Biochemist: The target is the exodeoxyribonuclease 7 small subunit: MRAPKSFEDGMARLETILSQMQSEETTLSESVKLYAEAASLMEYCHAALEKASLQMEEIDAARSEKADPEAEE

The starting binder is an antibody Fv: VH: EVQLVQSGAEVKKPGESLKISCKGSGYSFTLGFLGWVRQMPGKGLEWMGMILLVLSETYYSEKFKVQVTISADKSISTAYLQWSSLKASDTAMYYCARILYFLEEIDVYWGQGTLVTVSS VL: DIVMTQTPLSLSVTPGQPASISCRSSQSLVDSRGINELHWYLQKPGQSPQLLIYEASNRASGVPDRFSGSGSGTDFTLKISRVEAEDVGVYYCMQDLEIPGTFGQGTKVEIK

Structure prediction before any mutation:
């Protein structure tokens, strides 16, 4: 699944954005664009974590069903 | 499937107020910018201003700063361009554009345009 | 405000032939990251504008590879390697290095 790797890519880009926003050479126009991208990345990363959490719940439910579905295991 | 749908054509007289709208769908409305562009009949594109939606911060061209107000209502995913007193020289097509930045890529989506005619 | 100047203002091209549009800015468009904040738009007849090229040389999503952008600093070029009928319209360069953003005057491309 690319989601964990995509999450890491998003976090790495966020770190770069924060560093760029701290540079004294960064203009108002650049800072506003960087902020817009950071907001999009934060929403993406949050959605990716939520999706992974739901997938883990599905795996745990499936394991519980197989582990003791009356007589199967 | 990102869509921007603008309000319909307007015919107004000088001195009247007007508020036109741009409704977004198919994406999280608060991401990116929503900008407004004017195109006078037979002329090129003019950048009017934009709103950074997540912060509701507005930025204007000096030419338009006093003449229009840009705003948004996040609860209904709609941005607005508004005049308190129209002039005949405001006759033009007005486009909204949504600018999204993601992982160093830029995507821009445009509304269909709103024709505003101001005549006595 | 940064002034954007396009040449030519009008261009008539035989289908299948190349086309080239120049855009010059009144000051450098290189930002603090070394990125040229110069973009190209196409407005086809009766349609809204669409992004073709962002940051001087990157094709936007869905844009055919016959479109290419080049240049840096103050001088930029949009090239169409082989013009097709669907490429008719007005091409604009646009800068957003500074607020306010500004467009060039536009270059009308027609088929002859």
């Amino acid at each position: 699944m690319r989601a964990p790797k995509s999450f890491e890519d998003g976090m790495a880009r966020l770190e770069t954005i924060l560093s760029q926003m701290q540079s004294e050479e960064t203009t108002l126009s650049e800072s506003v664009k960087l902020y817009a991208e950071a907001a999009s990345l934060m929403e993406y990363c949050h959605a990716a974590l939520e999706k992974a959490s739901l997938q883990m719940e599905e795996i745990d439910a499936a394991r519980s069903e197989k582990a003791d579905p009356e007589a199967e295991e | 499937e990102v869509q921007l749908v603008q309000s319909g054509a307007e015919v107004k007289k000088p001195g009247e107020s007007l508020k036109i709208s741009c409704k977004g769908s198919g994406y999280s409305f608060t991401l990116g910018f929503l900008g407004w562009v004017r195109q006078m009949p037979g002329k090129g594109l003019e950048w009017m201003g934009m709103i950074l939606l997540v912060l509701s911060e507005t930025y204007y061209s000096e030419k338009f700063k006093v003449q229009v107000t840009i705003s948004a209502d996040k609860s209904i995913s709609t941005a607005y361009l508004q005049w308190s007193s129209l002039k005949a020289s405001d006759t033009a097509m007005y486009y909204c554009a949504r600018i999204l930045y993601f992982l160093e890529e830029i995507d821009v989506y445009w509304g269909q345009g709103t024709l505003v005619t101001v005549s006595s | 405000d940064i002034v954007m100047t396009q040449t030519p203002l009008s261009l008539s091209v035989t289908p299948g032939q190349p086309a080239s549009i120049s855009c010059r800015s009144s000051q450098s468009l290189v930002d603090s990251r070394g990125i040229n904040e110069l973009h190209w738009y196409l407005q086809k007849p009766g349609q809204s504008p669409q992004l073709l090229i962002y940051e001087a040389s990157n094709r936007a999503s869905g844009v055919p590879d016959r479109f290419s952008g080049s240049g840096s600093g103050t001088d930029f070029t949009l090239k169409i390697s082989r013009v097709e009928a669907e490429d008719v319209g007005v091409y604009y360069c646009m800068q957003d290095l500074e607020i306010p953003g500004t467009f060039g005057q536009g270059t009308k491309v027609e088929i002859k």

Where do they meet?

Structural biologist: Mainly along a helical stretch of the target from S29 to Y44. VH covers V32, Y35, A36, A39, L41 and Y44, while VL sits by the more polar S29, E30 and K33. Numbering is sequential along each chain, and I label binder residues VH or VL. The structures, and whether a change helps, hurts or leaves binding alone, are computed rather than measured.

Biochemist: What does VH L31I+G32E+L55V do to the interaction?

Structural biologist: It is predicted to loosen it. In the starting design, VH L31 rests against A39, S40 and E43, VH G32 grazes A36, and VH L55 lies on Y35. The mutant cannot be placed reliably. Glutamate may not fit where glycine sits, but this mutant cannot separate the three changes.

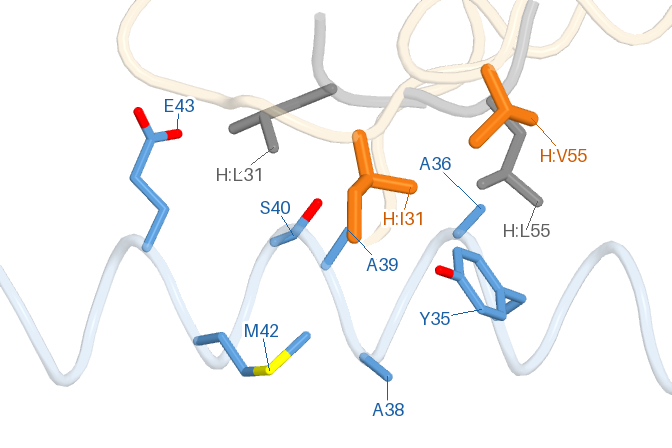
VH L31I and L55V are overlaid on the earlier pose near target Y35, A39, S40 and E43, with old side chains gray, new ones orange and target residues blue. In every panel, a dashed line is a polar contact in that particular model; the description keeps to bonds found in a majority of the models.

Biochemist: Does VL S32H bind more tightly than the starting design?

Structural biologist: No, less tightly, by prediction. The serine touches E25 and hydrogen-bonds to E30 through both backbone and side chain. Histidine gives no dependable pose, perhaps because its ring is too bulky for that arrangement.

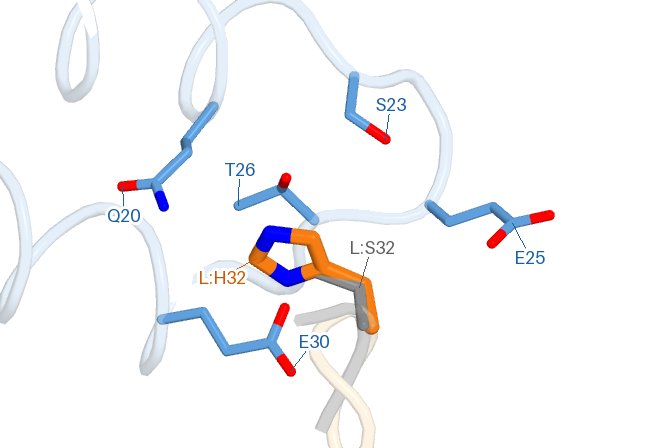
VL S32H is shown with target E25, T26 and E30.

Biochemist: Does VL I99V improve recognition of the target?

Structural biologist: No, predicted recognition worsens. The isoleucine leans on S29, and with valine the binding geometry is uncertain. Being a carbon shorter, valine may not reach far enough.

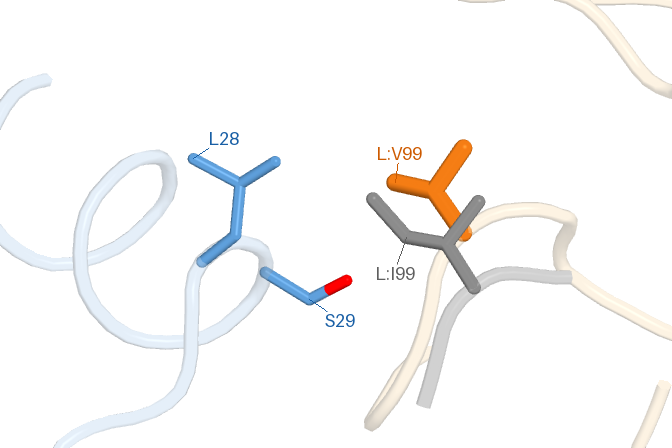
VL I99V is shown beside target L28 and S29.

Biochemist: And what does VL I99L do to the interaction?

Structural biologist: It tightens the modelled interaction. Leucine keeps the S29 contact, adds a backbone hydrogen bond to it, and reaches V32 and K33. Branching farther from the backbone seems to suit this spot, even though VL L97 loses its hydrogen bond to S29 and VL D96 its packing against K33. This becomes the best design so far, and we build on it.

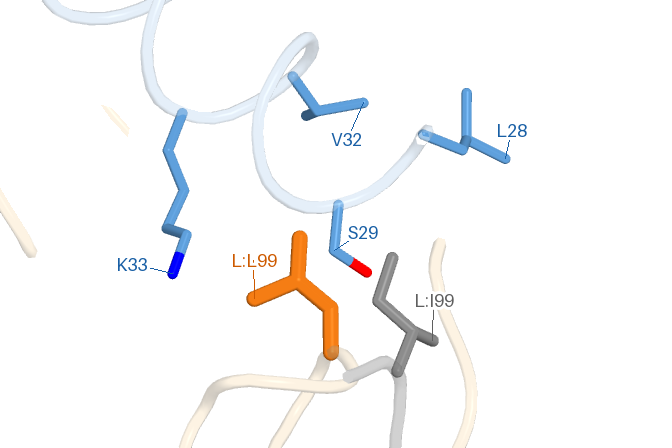
VL I99L is shown with target S29, V32 and K33.

Biochemist: Does VH L31Y bind more tightly than that design?

Structural biologist: No, it is expected to bind less tightly. Tyrosine keeps leucine's contacts with S40 and E43 but loses A39. VH F33 also comes off K33, VH Y101 off E37, and VH F102 off L41, which suggests that the large ring disturbs how neighbouring loops sit on the helix.

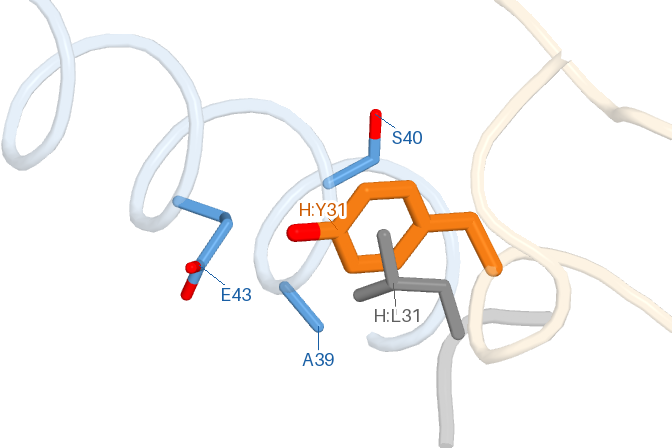
VH L31Y is shown with target A39, S40 and E43.

Biochemist: Is recognition any better with VH Y101P?

Structural biologist: No, it is computed to be worse. Tyrosine lies against K33 and E37, whereas proline only brushes A36, E37 and S40. VL R33 gains L34, but VH F102 loses Y44, VH L103 loses R13, and the hydrogen bond from VH S28 to E43 goes. Proline removes a broad surface and may also reshape CDR-H3.

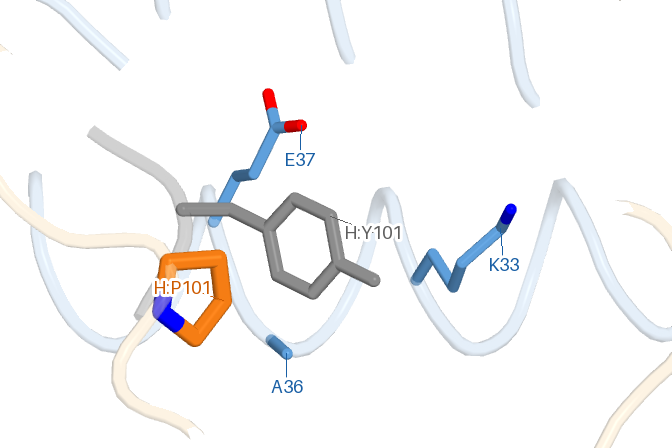
VH Y101P is shown with target K33, A36 and E37.

Biochemist: How does VH L103D+I106L+D107Q affect the interaction?

Structural biologist: The prediction is a much looser one. In the best design so far, VH L103 contacts R2, P4, R13 and L41, and its backbone hydrogen-bonds to E37. VH D107 touches M1, while VH I106 has no lasting contact. The mutant has no trustworthy pose. I suspect the charge placed near L41 and E37, though the other changes could contribute.

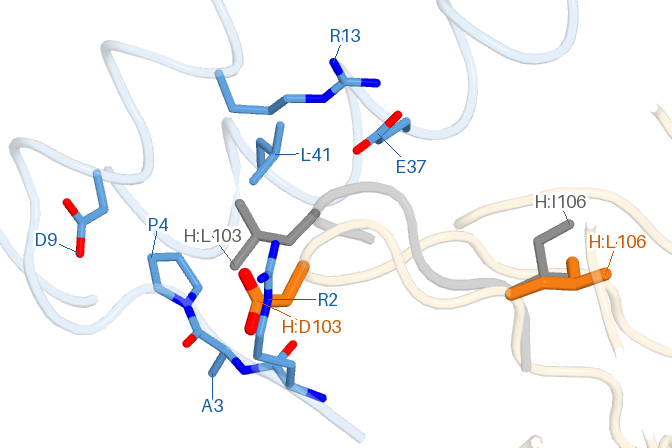
VH L103D and I106L are overlaid on the earlier pose near target R2, R13, E37 and L41.

Biochemist: Does VH F102Y bind more tightly than the best design so far?

Structural biologist: No, less tightly in the model. Phenylalanine nestles among S40, L41, Y44 and the target's N-terminal R2, A3 and P4. Tyrosine merely skims M1 and E37, and VH E104 stops packing against R13. The site may have no room or partner for the added hydroxyl.

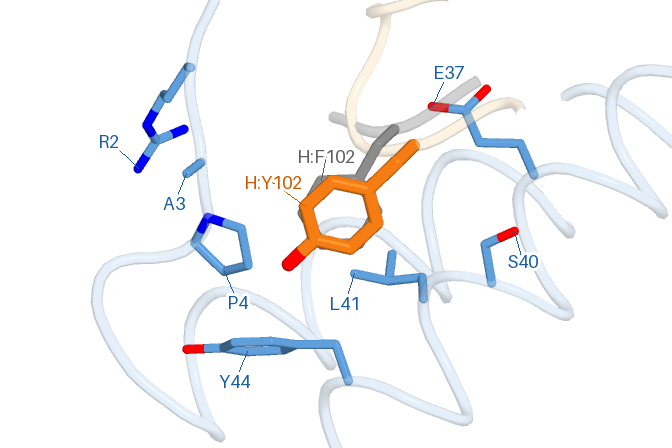
VH F102Y is shown with target P4, S40, L41 and Y44.

Biochemist: Does VL S32K confer better recognition?

Structural biologist: No, predicted recognition is far worse. Serine's hydrogen bonds to E30 and contact with E25 give way to a complex too uncertain to interpret. Lysine might seem a good match for two glutamates, but, as with histidine, fit appears to matter more than charge.

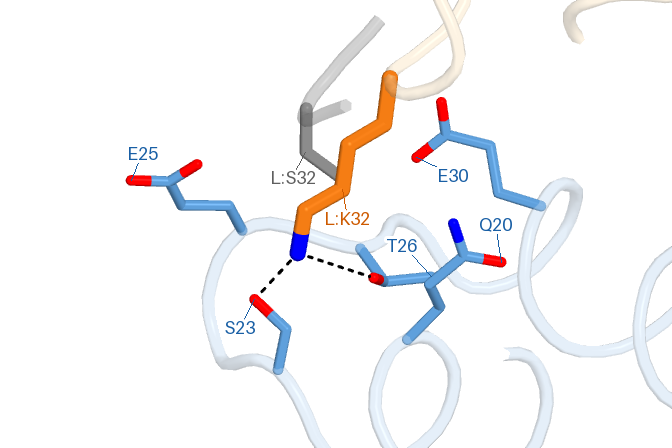
VL S32K is shown with target E25, T26 and E30.

Biochemist: Tell me what VH Y101Q does to the interaction.

Structural biologist: It loosens it, according to the prediction. Glutamine still meets E37 but gives up K33. VH S28 loses its hydrogen bond to E43, and VH E104 its packing on R13. A flat ring probably covers the stems of K33 and E37 better than a flexible amide does.

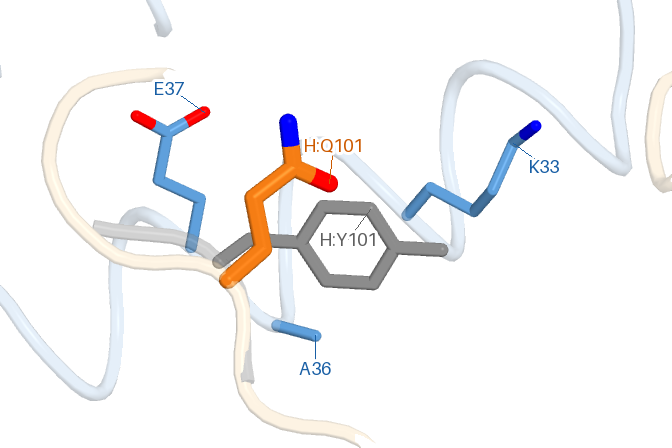
VH Y101Q is shown with target K33, A36 and E37.

Biochemist: Is VH L52I a tighter binder than the best design so far?

Structural biologist: No, it is predicted to be far weaker. Leucine sits on A36, and the isoleucine mutant finds no convincing placement. Alanine lets a partner approach the helix closely, so moving the branch could spoil the fit, but that contact alone doesn't explain so large a loss.

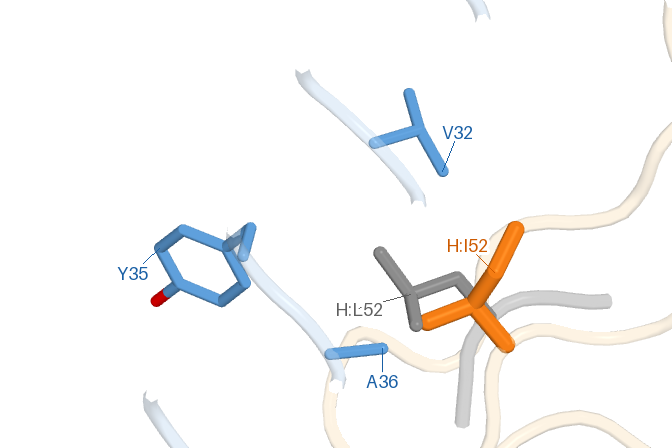
VH L52I is shown with target V32, Y35 and A36.

Biochemist: Does VL R33F improve recognition?

Structural biologist: Yes, modelled recognition improves. Arginine touches Q20 but puts its positive charge near the target's R13. Phenylalanine keeps Q20 and adds T26, E30 and L34, while VH F102 and VH L103 both gain K5. Less repulsion and broader packing plausibly both help. The change joins VL I99L in the best design so far.

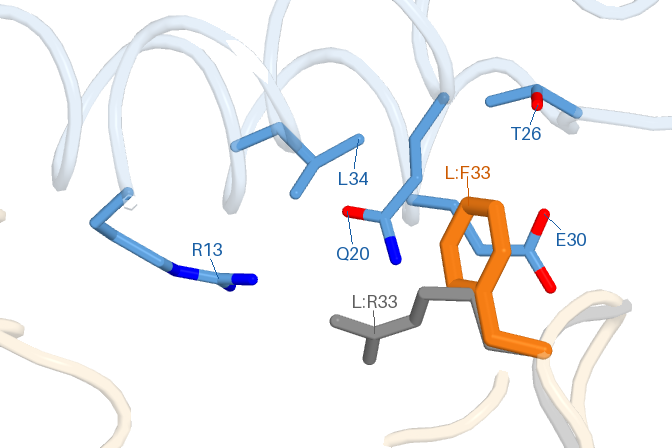
VL R33F is shown with target R13, Q20, T26, E30 and L34.

Biochemist: What does VH F33L + VH E104G + VL D31N do to the interaction?

Structural biologist: It is computed to tighten it. VL N31 still touches E30, without aspartate's like charge. VH G104 gives up the salt bridge and packing with R13 but keeps the backbone hydrogen bond to E37. VH L33 holds V32 while releasing K33 and A36. Nearby, VH L52 gains V32, and VH Y101 gains A36 but loses a backbone hydrogen bond to S40. Relieving repulsion at E30 is an attractive explanation, though no change is tested alone. All three are carried forward.

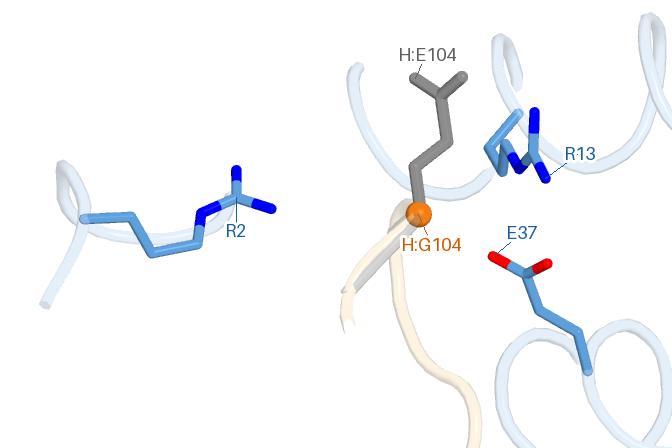
VH E104G is shown with target R2, R13 and E37.

Biochemist: Does VH L103D + VH V108G + VL F33R bind more tightly than that?

Structural biologist: No, its expected binding is much weaker. VH L103 contacts R2, K5, D9, R13 and L41, whereas aspartate only grazes M1 and A3. VL R33 keeps Q20 and forms salt bridges with E30 and E37, but lacks the ring's wider packing. VH position 108 has no stable contact either way. The binder shifts, picking up some contacts but losing the hydrogen bonds from VH G104 to E37 and VH S28 to E43. The new salt bridges apparently cannot offset the combined losses.

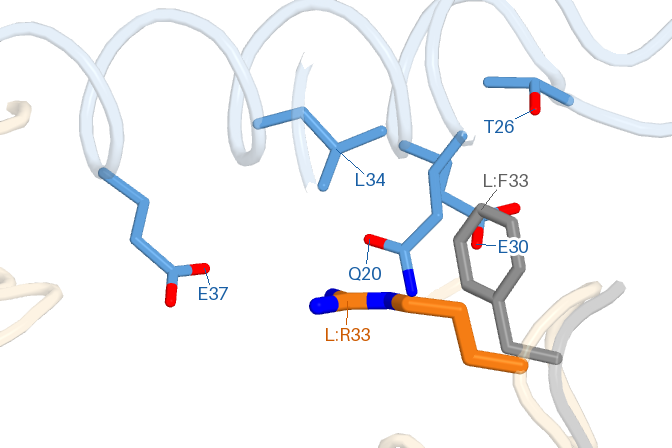
VL F33R is shown with target Q20, E30, L34 and E37.

Biochemist: Does VH Y27D give better recognition?

Structural biologist: No, predicted recognition is about the same. Tyrosine scarcely reaches S40, and aspartate makes no persistent contact, so the position seems peripheral. VH V54 gains A39 while VH S28 loses its hydrogen bond to E43. The change is not kept.

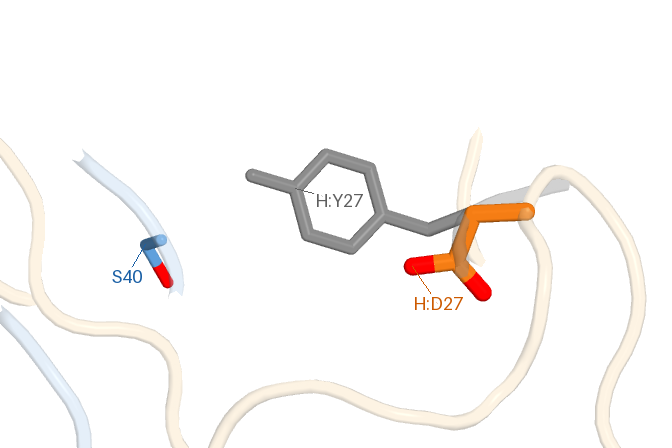
VH Y27D is shown with target S40.

Biochemist: What does VH L31I do to the interaction by itself?

Structural biologist: Nothing notable; the modelled interaction holds. Isoleucine meets A39, S40 and E43 as leucine does. VH Y101 regains its backbone hydrogen bond to S40, while VH F102 loses contact there. This hints that the earlier triple suffers from VH G32E or VH L55V, although the background now differs. Leucine stays.

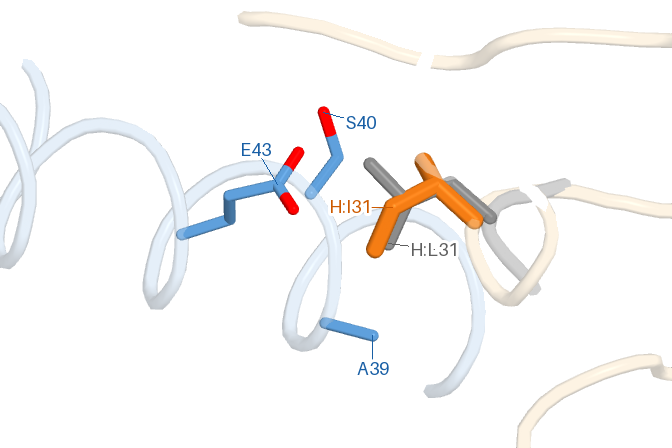
VH L31I is shown with target A39, S40 and E43.

Biochemist: Does VH Y101H + VL S32N + VL E37H bind more tightly than the best design so far?

Structural biologist: No, about as tightly, by prediction. VH H101 keeps a ring against K33 and E37 but loses A36. VL N32 hydrogen-bonds to E25 and no longer to E30. VL H37 trades a salt bridge with K33 for hydrogen bonds to E30 and K33. Elsewhere, VH L33 and VH M50 gain packing, VL F33 loses some, and VH S28 loses its bond to E43. Gains and losses may cancel, and none of these changes is kept.

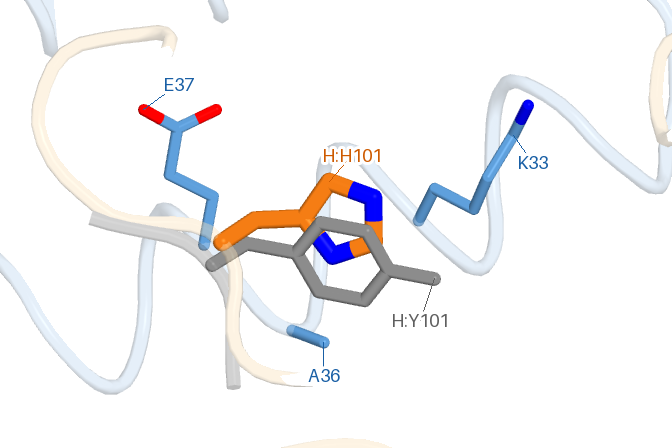
VH Y101H is shown with target K33, A36 and E37.

Biochemist: Which design ranks highest overall?

Structural biologist: The one with VH F33L+E104G and VL D31N+R33F+I99L. It is predicted to bind far better than the start, with a confidently modelled interface: VH: EVQLVQSGAEVKKPGESLKISCKGSGYSFTLGLLGWVRQMPGKGLEWMGMILLVLSETYYSEKFKVQVTISADKSISTAYLQWSSLKASDTAMYYCARILYFLGEIDVYWGQGTLVTVSS VL: DIVMTQTPLSLSVTPGQPASISCRSSQSLVNSFGINELHWYLQKPGQSPQLLIYEASNRASGVPDRFSGSGSGTDFTLKISRVEAEDVGVYYCMQDLELPGTFGQGTKVEIK

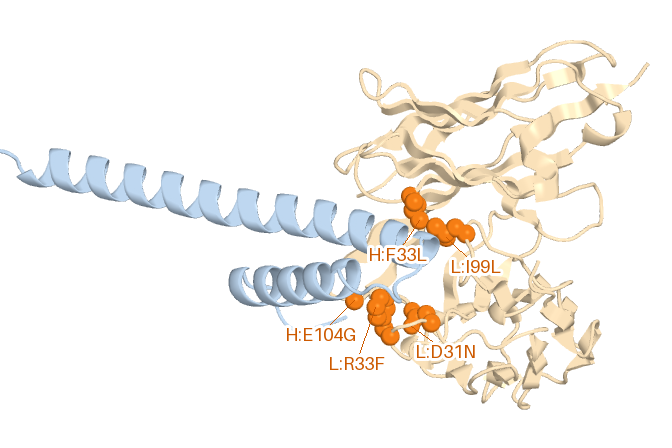
The whole final complex is shown with the target pale blue, the binder pale orange and side chains that differ from the start as orange spheres.

Biochemist: So what does this target want from a binder?

Structural biologist: The predictions favor well-fitted nonpolar side chains along its helix: leucine at VH 52 over V32 and A36, leucine at VL 99 by S29, V32 and K33, and phenylalanine at VL 33 against Q20 and L34. In CDR-H3 they favor a ring at VH 101, phenylalanine at VH 102 and leucine at VH 103, with backbone hydrogen bonds to E37. VH 31 accepts leucine or isoleucine. Near E30, they favor a small, neutral hydrogen-bonding residue at VL 32 and possibly an uncharged one at VL 31, while K33 keeps polar partners in VL E37 and VL D96.

They disfavor bulky residues at VL 32, tyrosine at VH 31, arginine at VL 33 beside R13, proline or glutamine at VH 101, and probably aspartate at VH 103, which appears only in combinations. Even conservative changes need care, since VH L52I, VH F102Y and VL I99V all weaken predicted binding.